A minibinder against arsenate reductase

The target is a glutaredoxin-type arsenate reductase from a bacterium of the FCB group, or possibly one domain of it. Its site is a mostly helical surface where hydrophobic side chains lie among charged ones.

Target sequence: MIKIYHNSRCGKSRECLAFLEDSGKEFEVIKYLENVPTLNELKSIIEKLNIKPIELVRQKEKIWIENFKNKTMSEDEIIQAMISSPILIERPIIVNGNKAVIARPLENALTIL

Starting minibinder, 63 residues: GLLEVIKLTKKEVKEPRKLFRKIAKKYKGYPIIKAYDDHAYANINGTIYFVTVRDKKLFIYVN

Predicted structure:
Amino acid sequence: MIKIYHNSRCGKSRECLAFLEDSGKEFEVIKYLENVPTLNELKSIIEKLNIKPIELVRQKEKIWIENFKNKTMSEDEIIQAMISSPILIERPIIVNGNKAVIARPLENALTIL
Amino acid sequence: GLLEVIKLTKKEVKEPRKLFRKIAKKYKGYPIIKAYDDHAYANINGTIYFVTVRDKKLFIYVN
Repeated sequence: MIKIYHNSRCGKSRECLAFLEDSGKEFEVIKYLENVPTLNELKSIIEKLNIKPIELVRQKEKIWIENFKNKTMSEDEIIQAMISSPILIERPIIVNGNKAVIARPLENALTIL
Repeated sequence: GLLEVIKLTKKEVKEPRKLFRKIAKKYKGYPIIKAYDDHAYANINGTIYFVTVRDKKLFIYVN
């Protein structure tokens, strides 16, 4: 089952959702600002993305700059920051089985469909 | 996957939607479902054709 971690206020996320709709693939929408991933869920996503946790963080967000930027943080602390402030999570994320991408740009989605 | 990479002229980079229409005609006139300033895609009998422009090149994907 394909999952999209979606924020409807994000243009890139809306484009990705429309692409999945137009693709004819079956998928589930997770509005991660309303249904925040569990710690284990976000760790799983990061592992599938094959990135460091900091690469998933929207580092230009005011919350990040004011509270976390310039601190030495473990990977677990970075992940917890995203759970506590889910606006920090980069979007959209597409998960398909053992693979995931950040669909920025949208063509990244083609690698896991 | 990635089918083709084509180097573009400055005119083609400035008018991506005209470029996408030309490509659609070349591939049996498939209907473009959505077109944006830097990418477009179609779904033809379950096969996704995706085109994107970056770095003055056209990338054509078939999935």

On the target, one helical stretch supplies Glu15, Phe19, Asp22 and Ser23, and another supplies Leu106, Glu107 and Leu110. The binder faces them with its strands. Each step makes one or more replacements in the incumbent, the best design so far. No experiment stands behind these structures or outcomes; all are computed predictions.

The first step makes I33T, I48H and F50Y. The binder's Ile33 rests on target Asp22, its Ile48 on Phe19 and Ser23, and its Phe50 on Phe19, Leu106, Glu107 and Leu110. With these replacements, the binder is predicted to rank far below the incumbent. No reliable binding pose emerges. Adding polar groups to a greasy face may be responsible, though the blame cannot be divided.

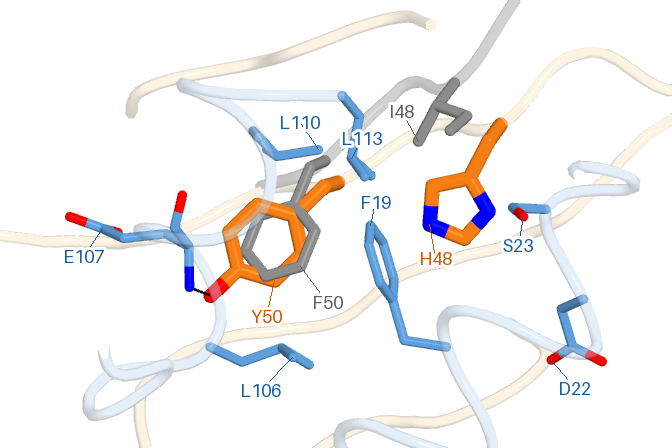
F50Y and I48H near target Phe19, Ser23, Leu106, Glu107 and Leu110, with old side chains gray, new ones orange and target residues blue. Dashes in these pictures mark polar contacts in a single prediction; a bond that most other predictions lack is treated as absent in the text.

Next, P31K replaces a binder loop proline that has no lasting contact with the target. For predicted binding, it is harmful. The complex becomes uncertain, perhaps because proline's restricted backbone helps shape the loop.

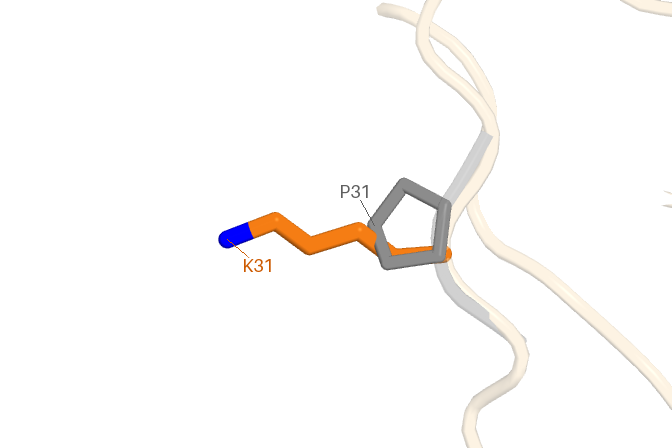
P31K, with no target residue near enough to draw.

N43Q lengthens the binder's Asn43, which hydrogen bonds from the third strand to the backbone of target Asp22 and Ser23. The computed binding call is a loss. The variant cannot be placed with confidence. Glutamine keeps the amide, but its extra methylene probably spoils the spacing.

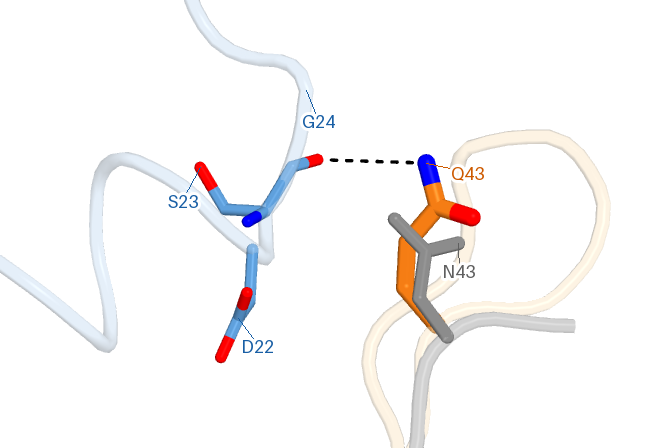
N43Q beside target Asp22, Ser23 and Gly24.

A35S adds a hydroxyl to a second-strand binder alanine with no regular target partner. In the model, the binder appears to bind more tightly, and this replacement is carried forward. The serine makes no persistent target contact either, so the contacts do not explain the gain.

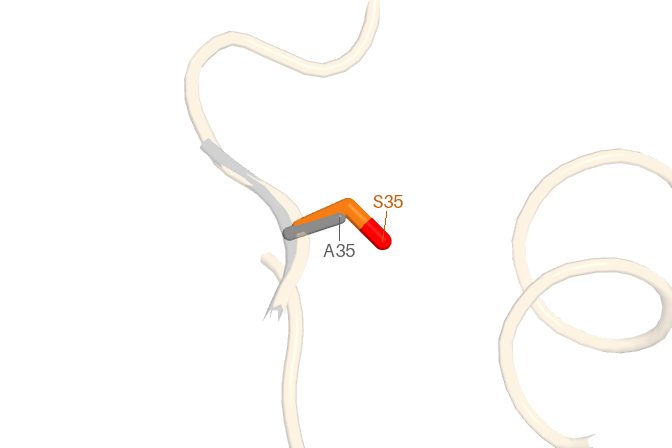
A35S, with no target residue in drawing range.

P16L, P31K and V51I alter the binder's second helix, a loop and the fourth strand, at positions that do not consistently touch the target. Relative to the incumbent, predicted affinity is greatly lowered. There is no dependable pose. Losing both prolines might unsettle the fold, but the bulkier isoleucine could also contribute.

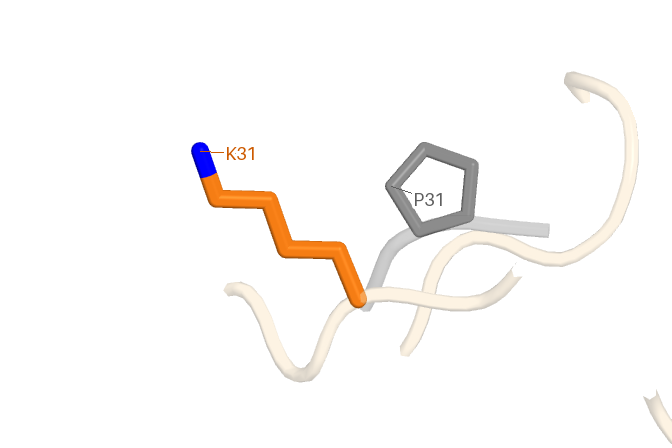
P31K in the variant laid onto the earlier design's pose, with no target residue close enough to show.

P31K is then tried alone on the Ser35 incumbent, where the proline still lacks a target partner. The modelled hold on the target is looser. The lysine finds no stable partner, although binder His39 gains a hydrogen bond to target Glu15. An indirect effect through the loop again seems plausible.

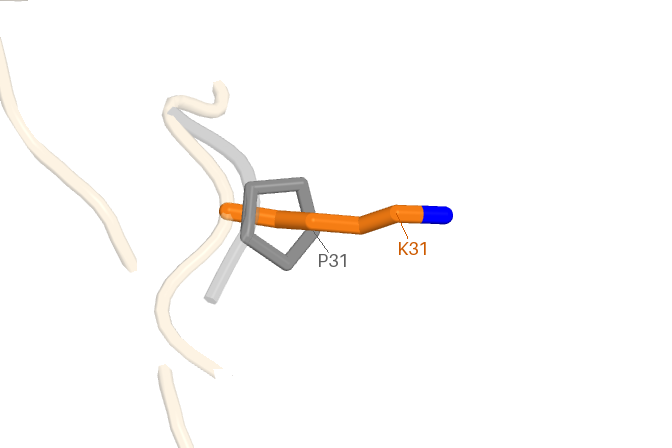
P31K, with no target residue nearby to draw.

The next step combines I48L, F50L and N63Q. The binder's fourth-strand Ile48 and Phe50 cover the patch around target Phe19, and its terminal Asn63 leans on target Leu110. This binder is expected to rank far below the incumbent. Its Leu48 additionally reaches target Leu110 and its Gln63 hydrogen bonds to the backbone of target Leu113, but its Leu50 misses Phe19. The lost aromatic contact is a reasonable suspect, though it is not isolated here.

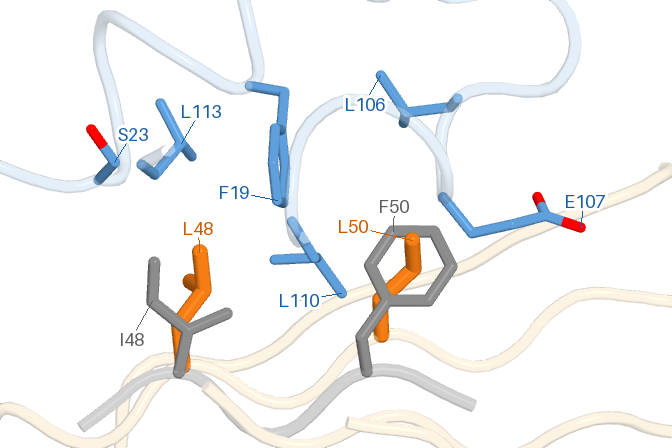
F50L and I48L facing target Phe19, Ser23, Leu106, Glu107 and Leu110.

F50Q changes only the binder ring that spans target Phe19, Leu106, Glu107 and Leu110. For binding, it is predicted to be very harmful. No convincing complex forms, presumably because a flexible, polar amide covers this hydrophobic patch poorly.

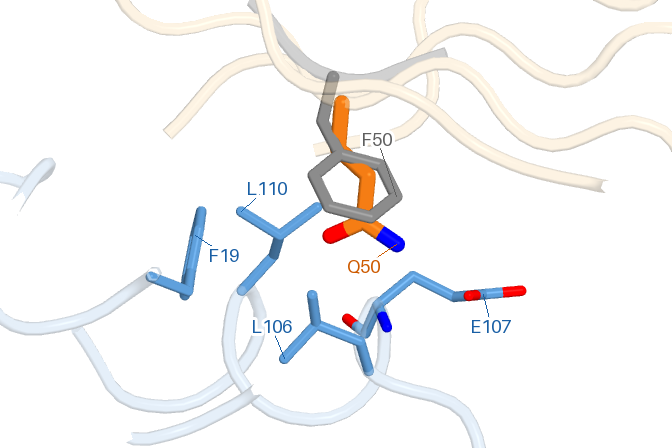
F50Q laid onto the earlier design's pose, with target Phe19, Leu106, Glu107 and Leu110.

Y41F removes the hydroxyl of the binder's third-strand Tyr41, which lies against target Phe19 and Asp22 and hydrogen bonds to the latter. The computed call is a large loss. The pose becomes uncertain even though the ring remains, suggesting that the bond to Asp22 helps locate the binder.

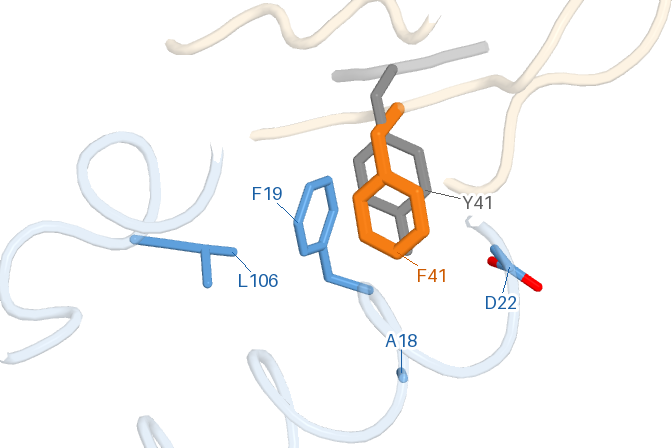
Y41F among target Ala18, Phe19, Asp22 and Leu106.

Y36E, I48V and F50L come together. The binder's loop residue Tyr36 touches target Glu15, while its Ile48 and Phe50 share target Phe19. As modelled, the binder appears to bind much less tightly. It has no trustworthy placement. An acid near Glu15 could be repelled, and the smaller side chains could leave the hydrophobic patch underfilled.

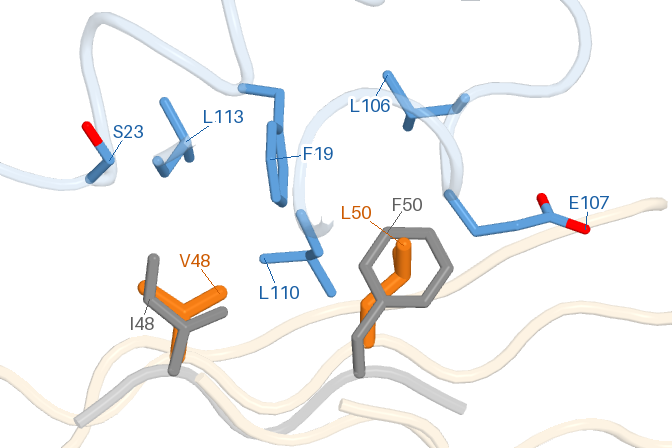
F50L and I48V near target Phe19, Ser23, Leu106, Glu107 and Leu110.

Consider H39Y, at a third-strand binder histidine that only grazes target Glu15 and Leu106. Predicted affinity is neither appreciably raised nor lowered, so the incumbent stays. The tyrosine settles against both residues and hydrogen bonds to Glu15. The cost of taking water from the carboxylate may offset these contacts.

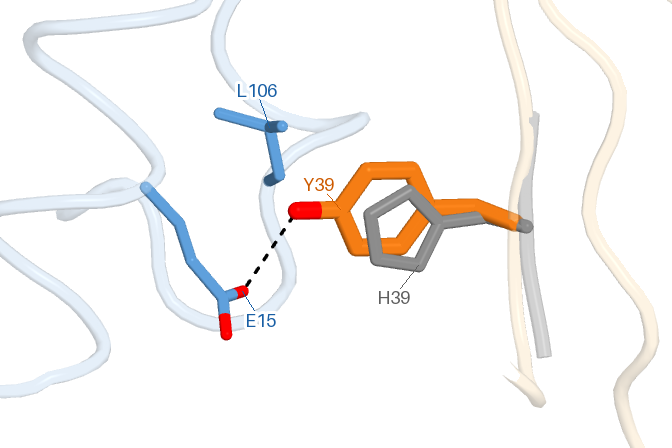
H39Y beside target Glu15 and Leu106.

K34Y replaces the binder's second-strand lysine, which touches target Ala18 and forms a salt bridge with Asp22. The predicted hold is much looser. Tyrosine still meets Asp22 and hydrogen bonds to it, but binder Ile33 loses its contact there. A neutral hydroxyl is probably a poor substitute for a positive charge beside this acid.

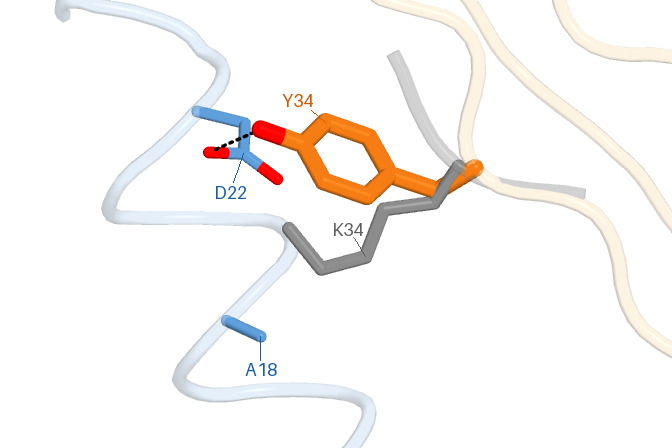
K34Y with target Ala18 and Asp22.

Another step joins H39Y, T52D and D55K. The binder's His39 skims target Glu15 and Leu106, its fourth-strand Thr52 rests on target Glu107, and its loop residue Asp55 has no steady partner. The binder is predicted to rank far above the incumbent, and all three replacements are carried forward.

Binder Tyr39 makes the contacts seen earlier, and Lys55 takes over from Arg54 in the salt bridge to target Glu107. Binder Asp52 sits against that same glutamate despite their like charges. Elsewhere, the binder's Leu3, Ile32 and Phe59 gain contacts while Ile33 and Tyr36 lose theirs. Since H39Y alone is neutral, the gain probably needs one or both of the other replacements, perhaps through the new salt bridge and a reseating of the sheet.

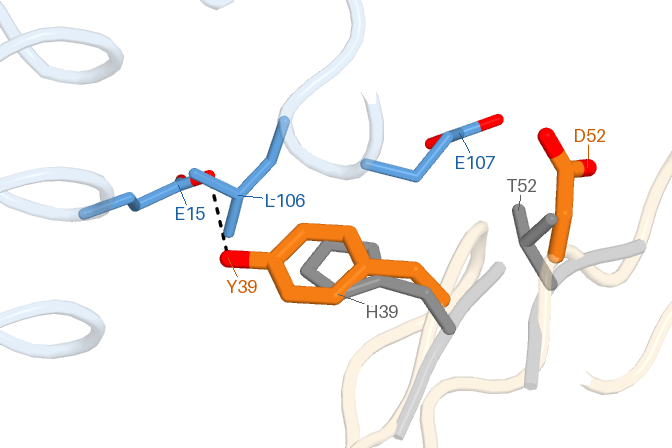
H39Y and T52D with target Glu15, Leu106 and Glu107.

F59V shrinks a fifth-strand binder residue lying on target Glu107 and Leu110. For predicted binding, it is essentially inconsequential, and it is not kept. Valine retains the Leu110 contact, binder Lys57 replaces Lys55 as the partner of Glu107, and binder Tyr41 gains a hydrogen bond to the backbone of target Phe19. These adjustments may compensate for the missing ring.

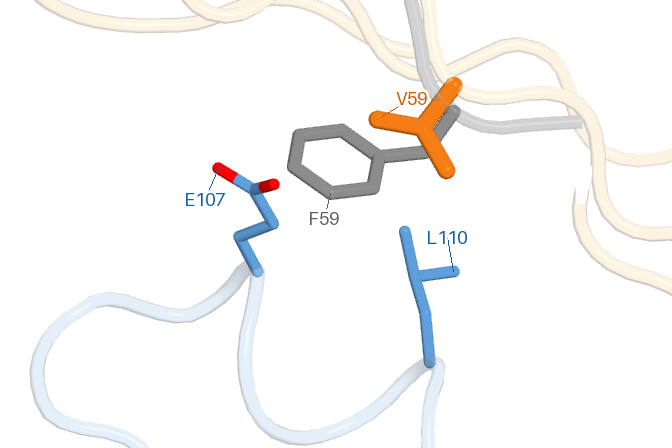
F59V next to target Glu107 and Leu110.

K34H, Y39K and N63Q follow. The binder's Lys34 pairs with target Asp22, its Tyr39 engages Glu15 and Leu106, and its Asn63 now hydrogen bonds to target Lys25. The computed binding call is a heavy loss. No pose is well defined. Giving up the charge at position 34 would fit the K34Y result, but the other replacements may matter too.

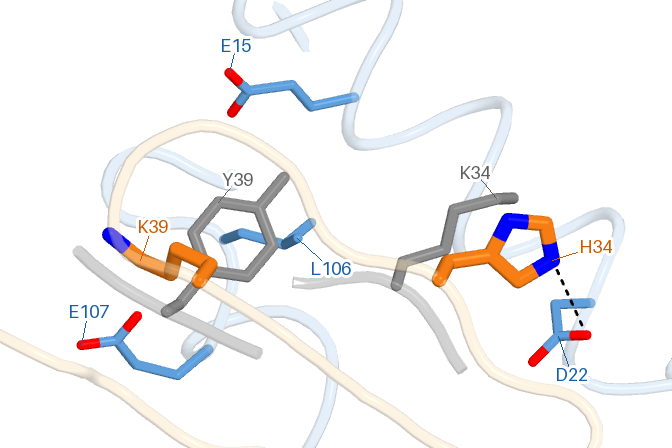
Y39K and K34H near target Glu15, Asp22, Leu106 and Glu107.

L3F enlarges the binder's first-strand leucine, which nestles against target Leu110 and Thr111. In the prediction, the binder appears to bind less tightly. The phenylalanine keeps no consistent target contact, so the rigid ring probably does not fit where leucine does.

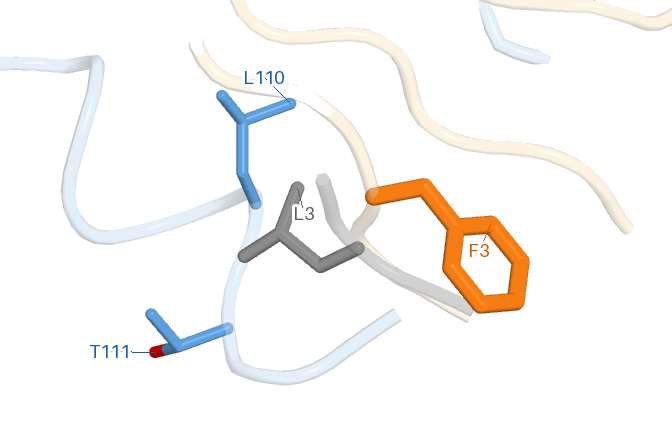
L3F with target Leu110 and Thr111.

Now take Y39R, N43V and F50Y. The binder's Tyr39 bonds to target Glu15 and touches Leu106, its Asn43 holds the target backbone, and its Phe50 covers the hydrophobic patch. Expected affinity is sharply lowered. Binder Arg39 forms a salt bridge with Glu15 but approaches the target's positive Lys12. The valine touches target Asp22 without the backbone hydrogen bonds, and the new tyrosine misses target Phe19. Any of these could outweigh the salt bridge.

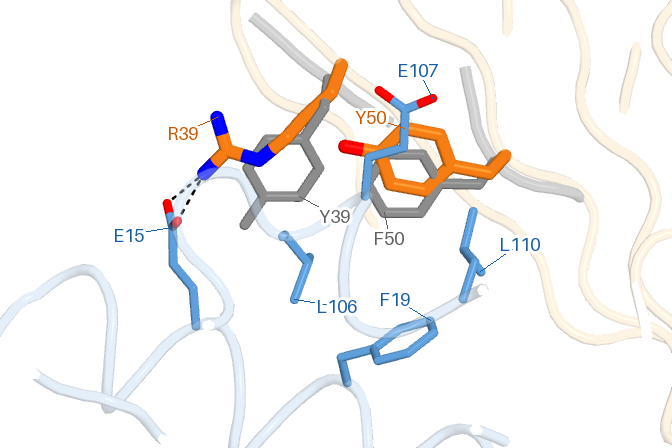
F50Y and Y39R with target Glu15, Phe19, Leu106, Glu107 and Leu110.

The best design overall carries A35S, H39Y, T52D and D55K. It is predicted to bind far better than the start, with a confidently modelled interface.

Final sequence: GLLEVIKLTKKEVKEPRKLFRKIAKKYKGYPIIKSYDDYAYANINGTIYFVDVRKKKLFIYVN

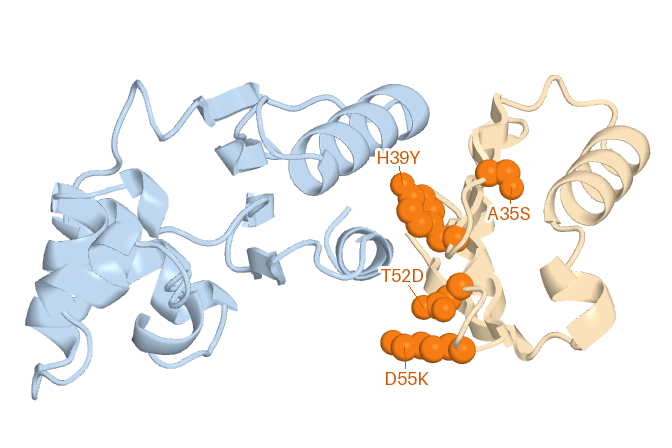
The final complex, with the target pale blue, the binder pale orange and side chains that differ from the start as orange spheres.

The predictions favor a binder with a hydrophobic center, Phe50 and Ile48, over target Phe19 and the neighboring leucines. Every variant replacing Phe50 fares much worse, though only glutamine is tried alone and Ile48 never changes independently. Around target Asp22, they favor specific polar partners on the binder: the charge of Lys34, the hydroxyl of Tyr41 and the short amide of Asn43.

They also favor binder Ser35, for no evident contact reason, and Tyr39, Asp52 and Lys55 as a set, with a positive side chain within reach of target Glu107. Binder position 59 tolerates valine, while position 3 prefers leucine to phenylalanine. The changes to avoid, on these predictions, are shrinking the hydrophobic center or making it polar, disturbing the polar partners of target Asp22, and trading the binder's Pro31 for lysine.